# Designing a minibinder against a Streptomycetaceae carrier domain

A leucine juts from a helix just after an aspartate and a serine, an oily side chain on an otherwise largely acidic face. This is the binding site on our target, a carrier domain-containing protein from Streptomycetaceae.

Target sequence: MSPVQSILRSALTAKFEVPGSAIVPEASLESLGLDSLSLAELALILQEELGVKVEEHETAGSTTVGELSRVLLAKCATATAGAQ

Starting binder: SREREEMLREMGEALERLKKEMREEDVRRLGAAVARDPRVQRNFVKNLGSLVRIRELLRRQLGEEAGAEEFRRILRKFAGEISEFLDAYERANQ

Predicted starting complex, target first:
């Protein structure tokens, strides 16, 4: 499990009390019980932990764990690429 | 129950922290919505906790002034969602 995936899983389990067994790539964030404020909070937690900008639409209720993980991985890869 | 009692205690603590960040009119709006509906009360406790944590994250990430500005935007959006929730609840009970 990548550091990004580990941070995402930890945030969901520790901060939002999501059962670890429910955290599968196909699960939408709303299916895990996150409402709009929880989604905003999640975005800010991930932004702080990963040091990348997380946009509101990237943590929509319909966004799946797999989709969010891929977006975060891509952002982290771009951030470490440095200057052009 | 014990979960309910802890929730109410947590709500009181969260509200005290948020009063420093909220305008008086926003406090009245939230209070009125909470007073009218037990389902809003339960969601309010959960949402107060989120709001407190959001304010602190914004303060750390954007600083005091810009963080407060973004927090007020989120708070206004939250207040709108409470209104939509109450409208949907009333339709379901007709």

The 94-residue binder meets the target with helices 3 and 4. Every mutation is in the binder, and each trial is compared with the parent, the best design so far. All structures and outcomes here are model predictions, untested at the bench.

## Trial 1: K46R/S50F/K77R

Q: On helix 3, Lys46 hydrogen-bonds to the backbone of target Gly33, and Ser50 to target Glu41. On helix 4, Lys77 grazes target Glu56. My budget covers only improved binders, so does K46R/S50F/K77R qualify?

A: It doesn't; predicted binding drops sharply, and no reliable complex emerges. Phenylalanine may crowd the serine's small space, though the arginines could contribute.

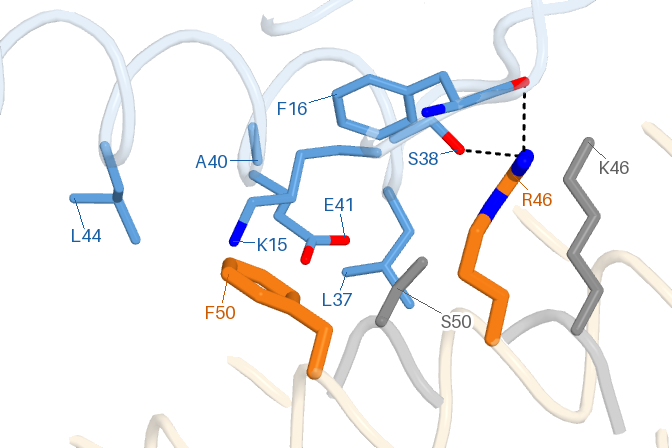
S50F and K46R near target Leu37, Ser38 and Glu41, with old side chains gray, new ones orange and target residues blue. In every panel, a dashed line is a polar contact in that particular model; the text follows the consensus of the predictions, so the two can differ.

## Trial 2: F78I

Q: Phe78, on helix 4, rests against target Leu37. Does F78I strengthen binding?

A: Yes, predicted binding is much stronger. Ile78 still meets Leu37, while binder Lys46 loses its bond to target Gly33. A smaller hydrophobe may fit this design better, but the contacts don't explain so large a gain. This becomes the parent.

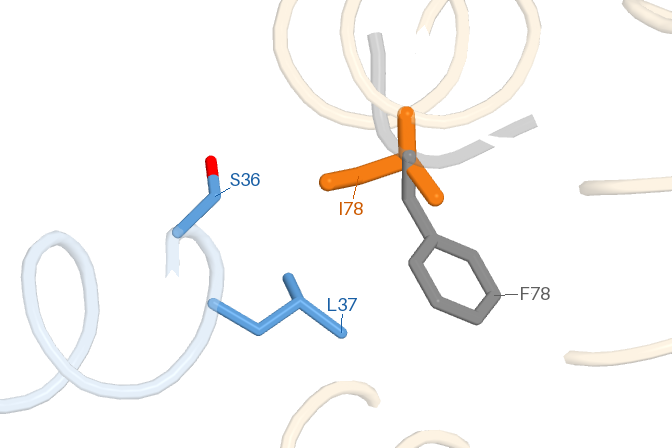
F78I beside target Ser36 and Leu37.

## Trial 3: L51R/R73I/I78V

Q: Leu51 and Ile78 touch target Leu37, and Arg73 forms a salt bridge with target Glu56. Is L51R/R73I/I78V affinity-enhancing, affinity-reducing or neutral?

A: Strongly affinity-reducing in the model, with no dependable placement. Putting a charge against leucine is a plausible cause, as is removing the salt bridge.

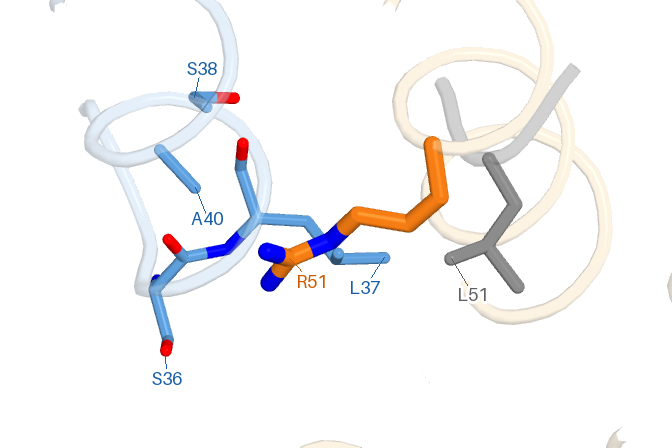
L51R, overlaid on the parent's pose, near target Ser36, Leu37 and Ser38.

## Trial 4: R72E

Q: Arg72, on helix 4, has no lasting contact with the target. Does R72E earn a place in the budget?

A: It doesn't; predicted binding is flat. Glu72 also stays clear of the target, probably why the charge reversal is tolerated.

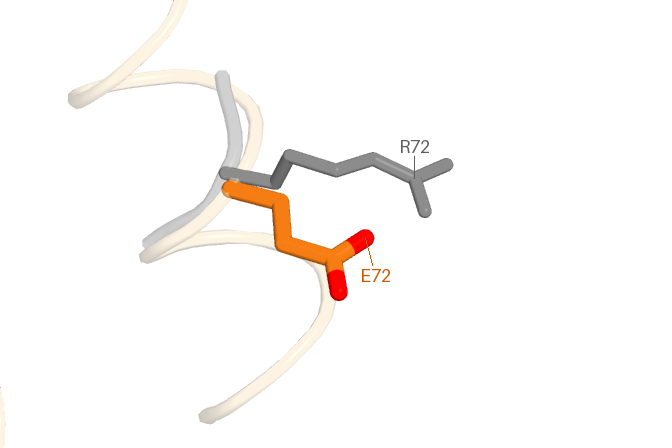
R72E, with no target residue close enough to draw.

## Trial 5: R53L/Q61M/I74Y

Q: Arg53 pairs with target Glu41, Gln61 hydrogen-bonds to target Gln47 and the Leu44 backbone, and Ile74 brushes target Leu37. Does R53L/Q61M/I74Y tighten binding?

A: No, predicted binding is far weaker, and the docking is uncertain. Leucine and methionine cannot reproduce those polar links, and tyrosine adds bulk; any of these might matter.

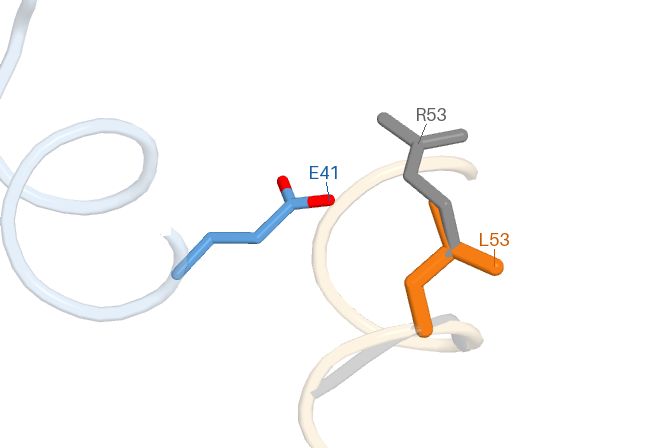
R53L, overlaid on the parent's pose, beside target Glu41.

## Trial 6: S50A/I54T/R60Y

Q: Along helix 3, Ser50 touches target Leu37 and bonds to Glu41, Ile54 lies against target Glu41 and Leu44, and Arg60 pairs with target Glu48. How would you classify S50A/I54T/R60Y?

A: Affinity-reducing, by a wide predicted margin, with no trustworthy binding mode. Losing a hydroxyl, hydrophobic surface and a positive charge together may be too much.

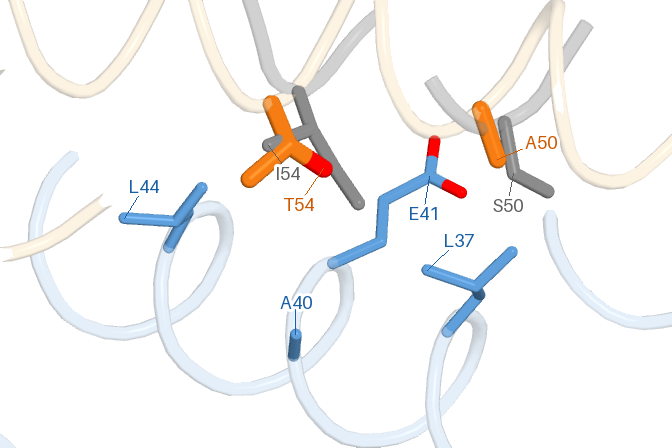
I54T and S50A facing target Leu37, Ala40, Glu41 and Leu44.

## Trial 7: R53H/I54Y/R73K

Q: Arg53 and Arg73 pair with target Glu41 and Glu56 respectively, while Ile54 meets target Glu41 and Leu44. Is R53H/I54Y/R73K worth funding?

A: No; predicted binding falls steeply. His53 hydrogen-bonds to Glu41 and reaches target Lys15 and Ile45, and Tyr54 spreads onto target Leu37 and Ala40. Binder Gln61 also settles against Leu44.

However, Lys73 lets go, and both arginine salt bridges disappear. So do the links from binder Lys46, Asn47 and Ser50 to target Asp35, Leu37 and Glu41, respectively. The large ring may be levering helix 3 out of position.

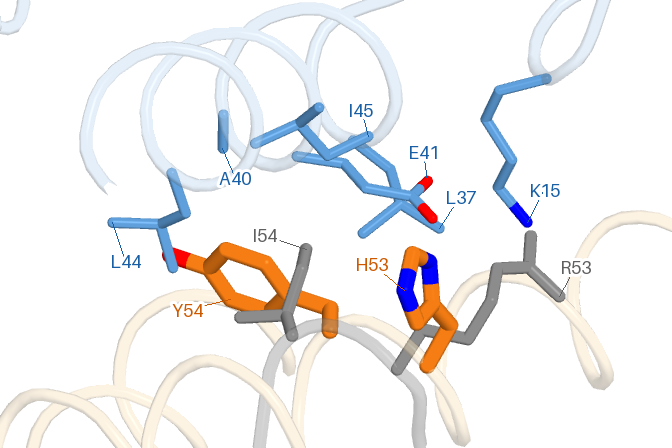
I54Y and R53H among target Lys15, Leu37, Glu41, Leu44 and Ile45.

## Trial 8: I54F/R60K/K77H

Q: Ile54 sits against target Glu41 and Leu44, while Arg60 and Lys77 form salt bridges with target Glu48 and Glu56. Does I54F/R60K/K77H strengthen binding?

A: No, modelled binding is much weaker, without a credible arrangement. Again a ring at 54 accompanies a loss, though mostly uncharged histidine is also a poor substitute for lysine.

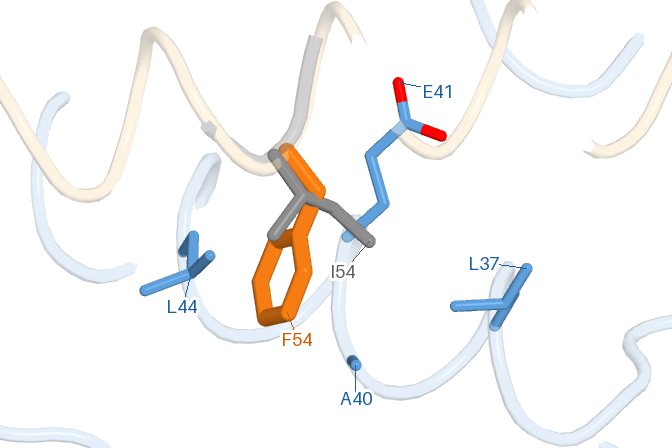
I54F, overlaid on the parent's pose, near target Leu37, Ala40, Glu41 and Leu44.

## Trial 9: A88E

Q: Ala88, late in helix 4, makes no steady target contact. Does A88E enhance affinity, reduce it or leave it alone?

A: It is predicted to be neutral. Glu88 finds no partner either, and is probably too distant to feel the acidic site.

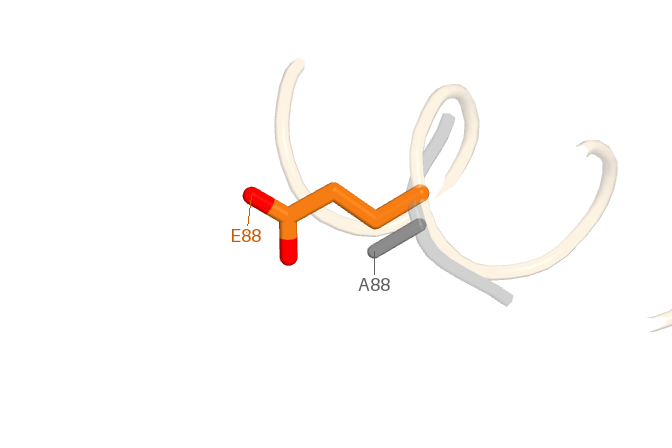
A88E, with no target residue within drawing range.

## Trial 10: M7F/R17L/I78F

Q: Met7 and Arg17, on helix 1, lie away from the interface, while Ile78 touches target Leu37. Does M7F/R17L/I78F make the budget?

A: It qualifies; predicted binding goes up, and this becomes the parent. Phe7 and Leu17 stay off the target, the restored Phe78 meets Leu37, and binder Ser50 loses its bond to target Glu41.

These contacts don't explain the gain. Since isoleucine previously beat phenylalanine at 78, the helix 1 mutations may help indirectly through the binder's fold, but neither is tested alone.

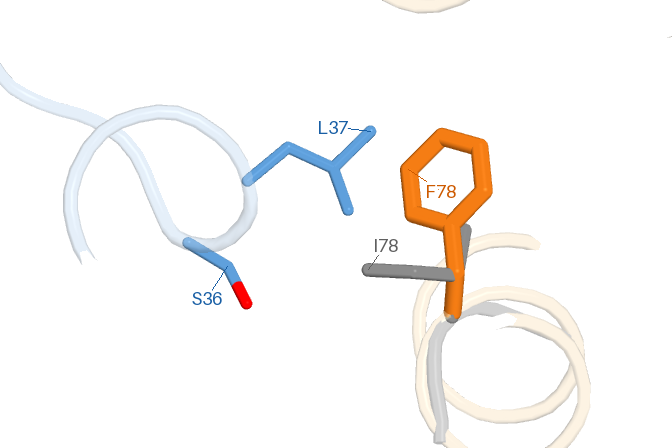
I78F beside target Ser36 and Leu37.

## Trial 11: Q61Y/I74V/E81A

Q: Gln61 bonds to target Gln47 and the Leu44 backbone, Ile74 skims target Leu37, and Glu81 hydrogen-bonds to target Ser36. Does Q61Y/I74V/E81A improve binding?

A: No, predicted binding weakens greatly, and the model cannot place the binder with confidence. Disturbing hydrogen bonds at opposite ends of the site may be responsible.

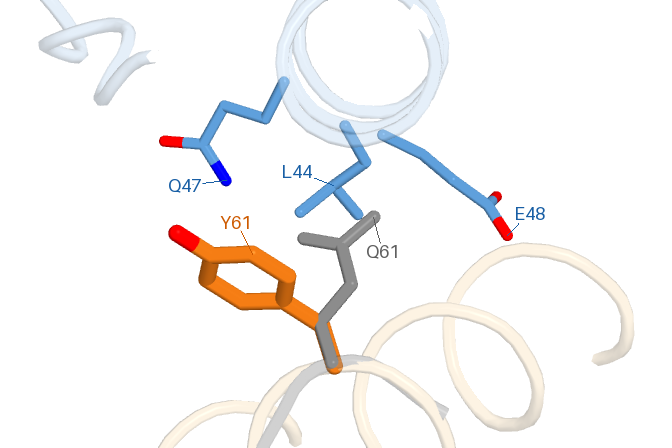
Q61Y near target Leu44, Gln47 and Glu48.

## Trial 12: L57F

Q: Leu57, on helix 3, leans on target Leu44. Is L57F enhancing, reducing or neutral for affinity?

A: Affinity-reducing, the model predicts. Phe57 keeps Leu44 and reaches target Ile45 and Glu48, and binder Ser50 regains its bond to target Glu41. More contact need not mean a better fit: the rigid ring may sit less comfortably than leucine.

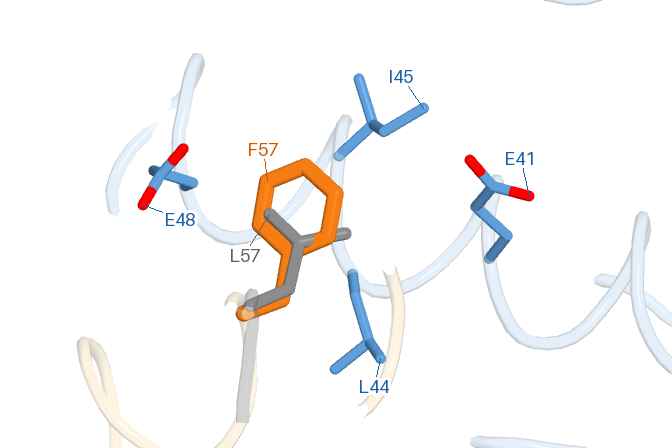
L57F among target Glu41, Leu44, Ile45 and Glu48.

## Trial 13: K46R/S50N/F78M

Q: Lys46 pairs with target Asp35, while Ser50 and Phe78 flank target Leu37. Should I spend on K46R/S50N/F78M?

A: No; predicted binding goes down. Arg46 keeps the salt bridge, Asn50 and Met78 still touch Leu37, and Asn50 adds hydrogen bonds to target Ser38 and Glu41. The contacts offer no clear reason for the loss.

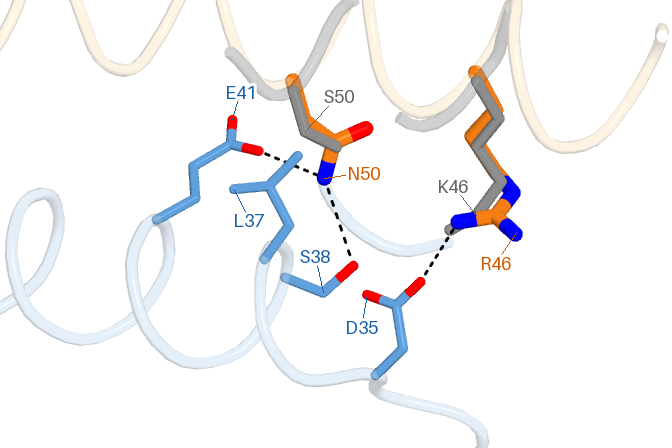
S50N and K46R near target Asp35, Leu37, Ser38 and Glu41.

## Trial 14: N47D/L51M/K77R

Q: Asn47 and Leu51, on helix 3, touch target Leu37, and Lys77 pairs with target Glu56. Does N47D/L51M/K77R strengthen binding?

A: No, predicted binding gets weaker. All those contacts survive, and binder Ser50 bonds to target Glu41 again, but Asp47 puts a negative charge near target Asp35. Repulsion is a likely contributor.

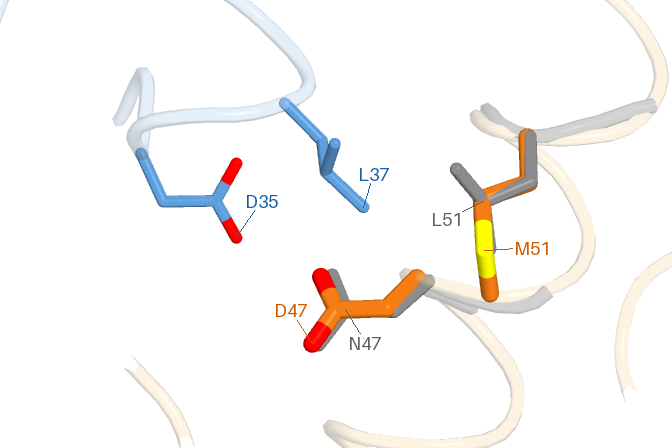
N47D and L51M beside target Asp35 and Leu37.

## Trial 15: K46R/R53K/R60Y

Q: Lys46, Arg53 and Arg60 form salt bridges with target Asp35, Glu41 and Glu48, respectively. Which class does K46R/R53K/R60Y fall into?

A: It is predicted to reduce affinity. Arg46 holds its bridge, but Lys53 and Tyr60 merely lie against their glutamates, and binder Gln61 now touches Glu48 too. Poorer charge pairing may explain the decline.

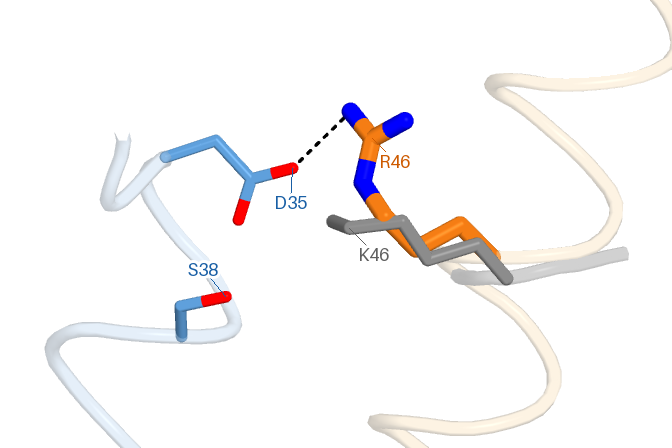
K46R near target Asp35 and Ser38.

## Trial 16: N47K/L51I/R60W

Q: Asn47 and Leu51 border target Leu37, and Arg60 pairs with target Glu48. Does N47K/L51I/R60W qualify for the budget?

A: It doesn't; computed binding drops heavily. Lys47 and Ile51 both keep Leu37. Lys47 also bonds to target Ser38 and takes over target Asp35 from binder Lys46, which turns to target Glu17. Binder Ser50 and Ile74 pick up target Glu41 and Ala40, respectively.

Trp60, though, only grazes Glu48. The rearranged contacts may not repay that lost salt bridge, and isoleucine's different branching could also matter.

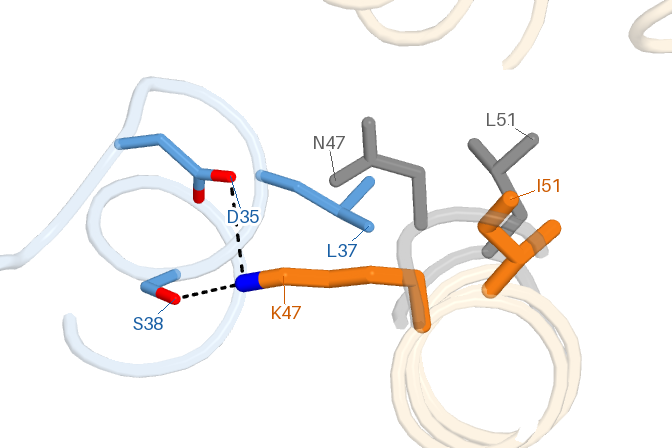
N47K and L51I near target Asp35, Leu37 and Ser38.

## Trial 17: R53K

Q: Arg53 lies along target Glu41 and forms a salt bridge with it. Does R53K alone strengthen binding?

A: No, predicted binding stays about the same. Lys53 still touches Glu41 but loses the bridge, so a long cationic side chain seems sufficient. This shifts suspicion in trial 15 toward R60Y or K46R.

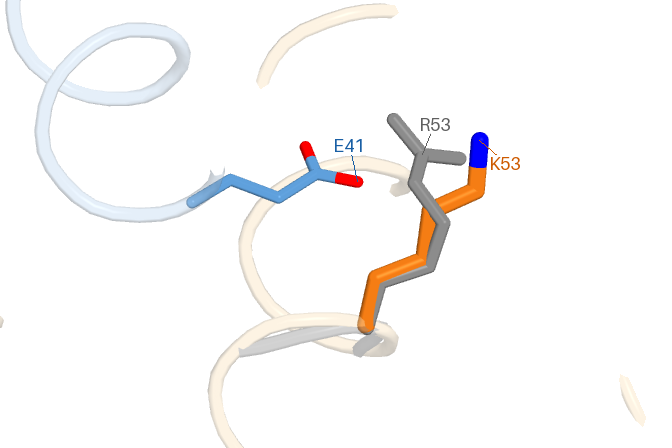
R53K beside target Glu41.

## Trial 18: L58Y/Q61L/F78L

Q: Leu58 touches target Leu44, Gln61 bonds to that residue's backbone and to target Gln47, and Phe78 meets target Leu37. How does L58Y/Q61L/F78L classify?

A: Affinity-reducing, by prediction. Tyr58 keeps Leu44, Leu61 trades hydrogen bonds for simple contact with target Leu44, Gln47 and Glu48, and Leu78 scarcely reaches Leu37. Lost polar bonds and looser packing could both contribute.

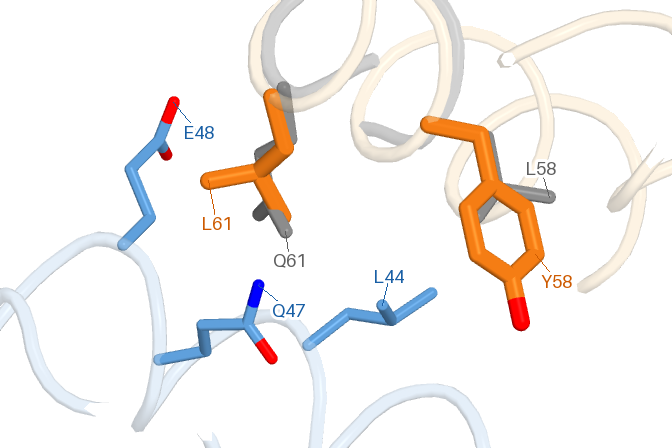
Q61L and L58Y near target Leu44, Gln47 and Glu48.

## The resulting design

The best design comes from trial 10 and is predicted to bind far better than the start, with a confidently modelled interface. Because position 78 returns to phenylalanine, it differs from the start only by M7F/R17L, both away from the target.

Final binder: SREREEFLREMGEALELLKKEMREEDVRRLGAAVARDPRVQRNFVKNLGSLVRIRELLRRQLGEEAGAEEFRRILRKFAGEISEFLDAYERANQ

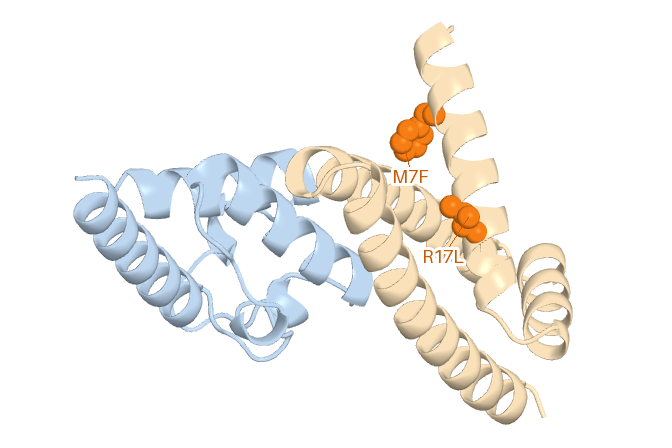
The final complex, with the target pale blue, the binder pale orange and side chains that differ from the start as orange spheres.

## What this target wants

The predictions favor snug packing around two target leucines. Leu37 is surrounded by binder Asn47, Ser50, Leu51, Ile54 and a hydrophobe at 78, where phenylalanine and isoleucine each feature in a leading design. Leu44 takes the aliphatic side chains of binder Ile54, Leu57 and Leu58.

Around that core, they favor positive charges facing the target's acids: binder Lys46 for Asp35, arginine or lysine at 53 for Glu41, Arg60 for Glu48, and Arg73 and Lys77 for Glu56. Binder Gln61 and Glu81 supply hydrogen bonds at either end.

The predictions argue against phenylalanine at 57 and, more tentatively because these come in combinations, against rings at 50, 54 or 60, an acid at 47, a charge at 51, and replacing Gln61. Added contacts alone do not bring better predicted binding here, and positions away from the interface deserve attention too.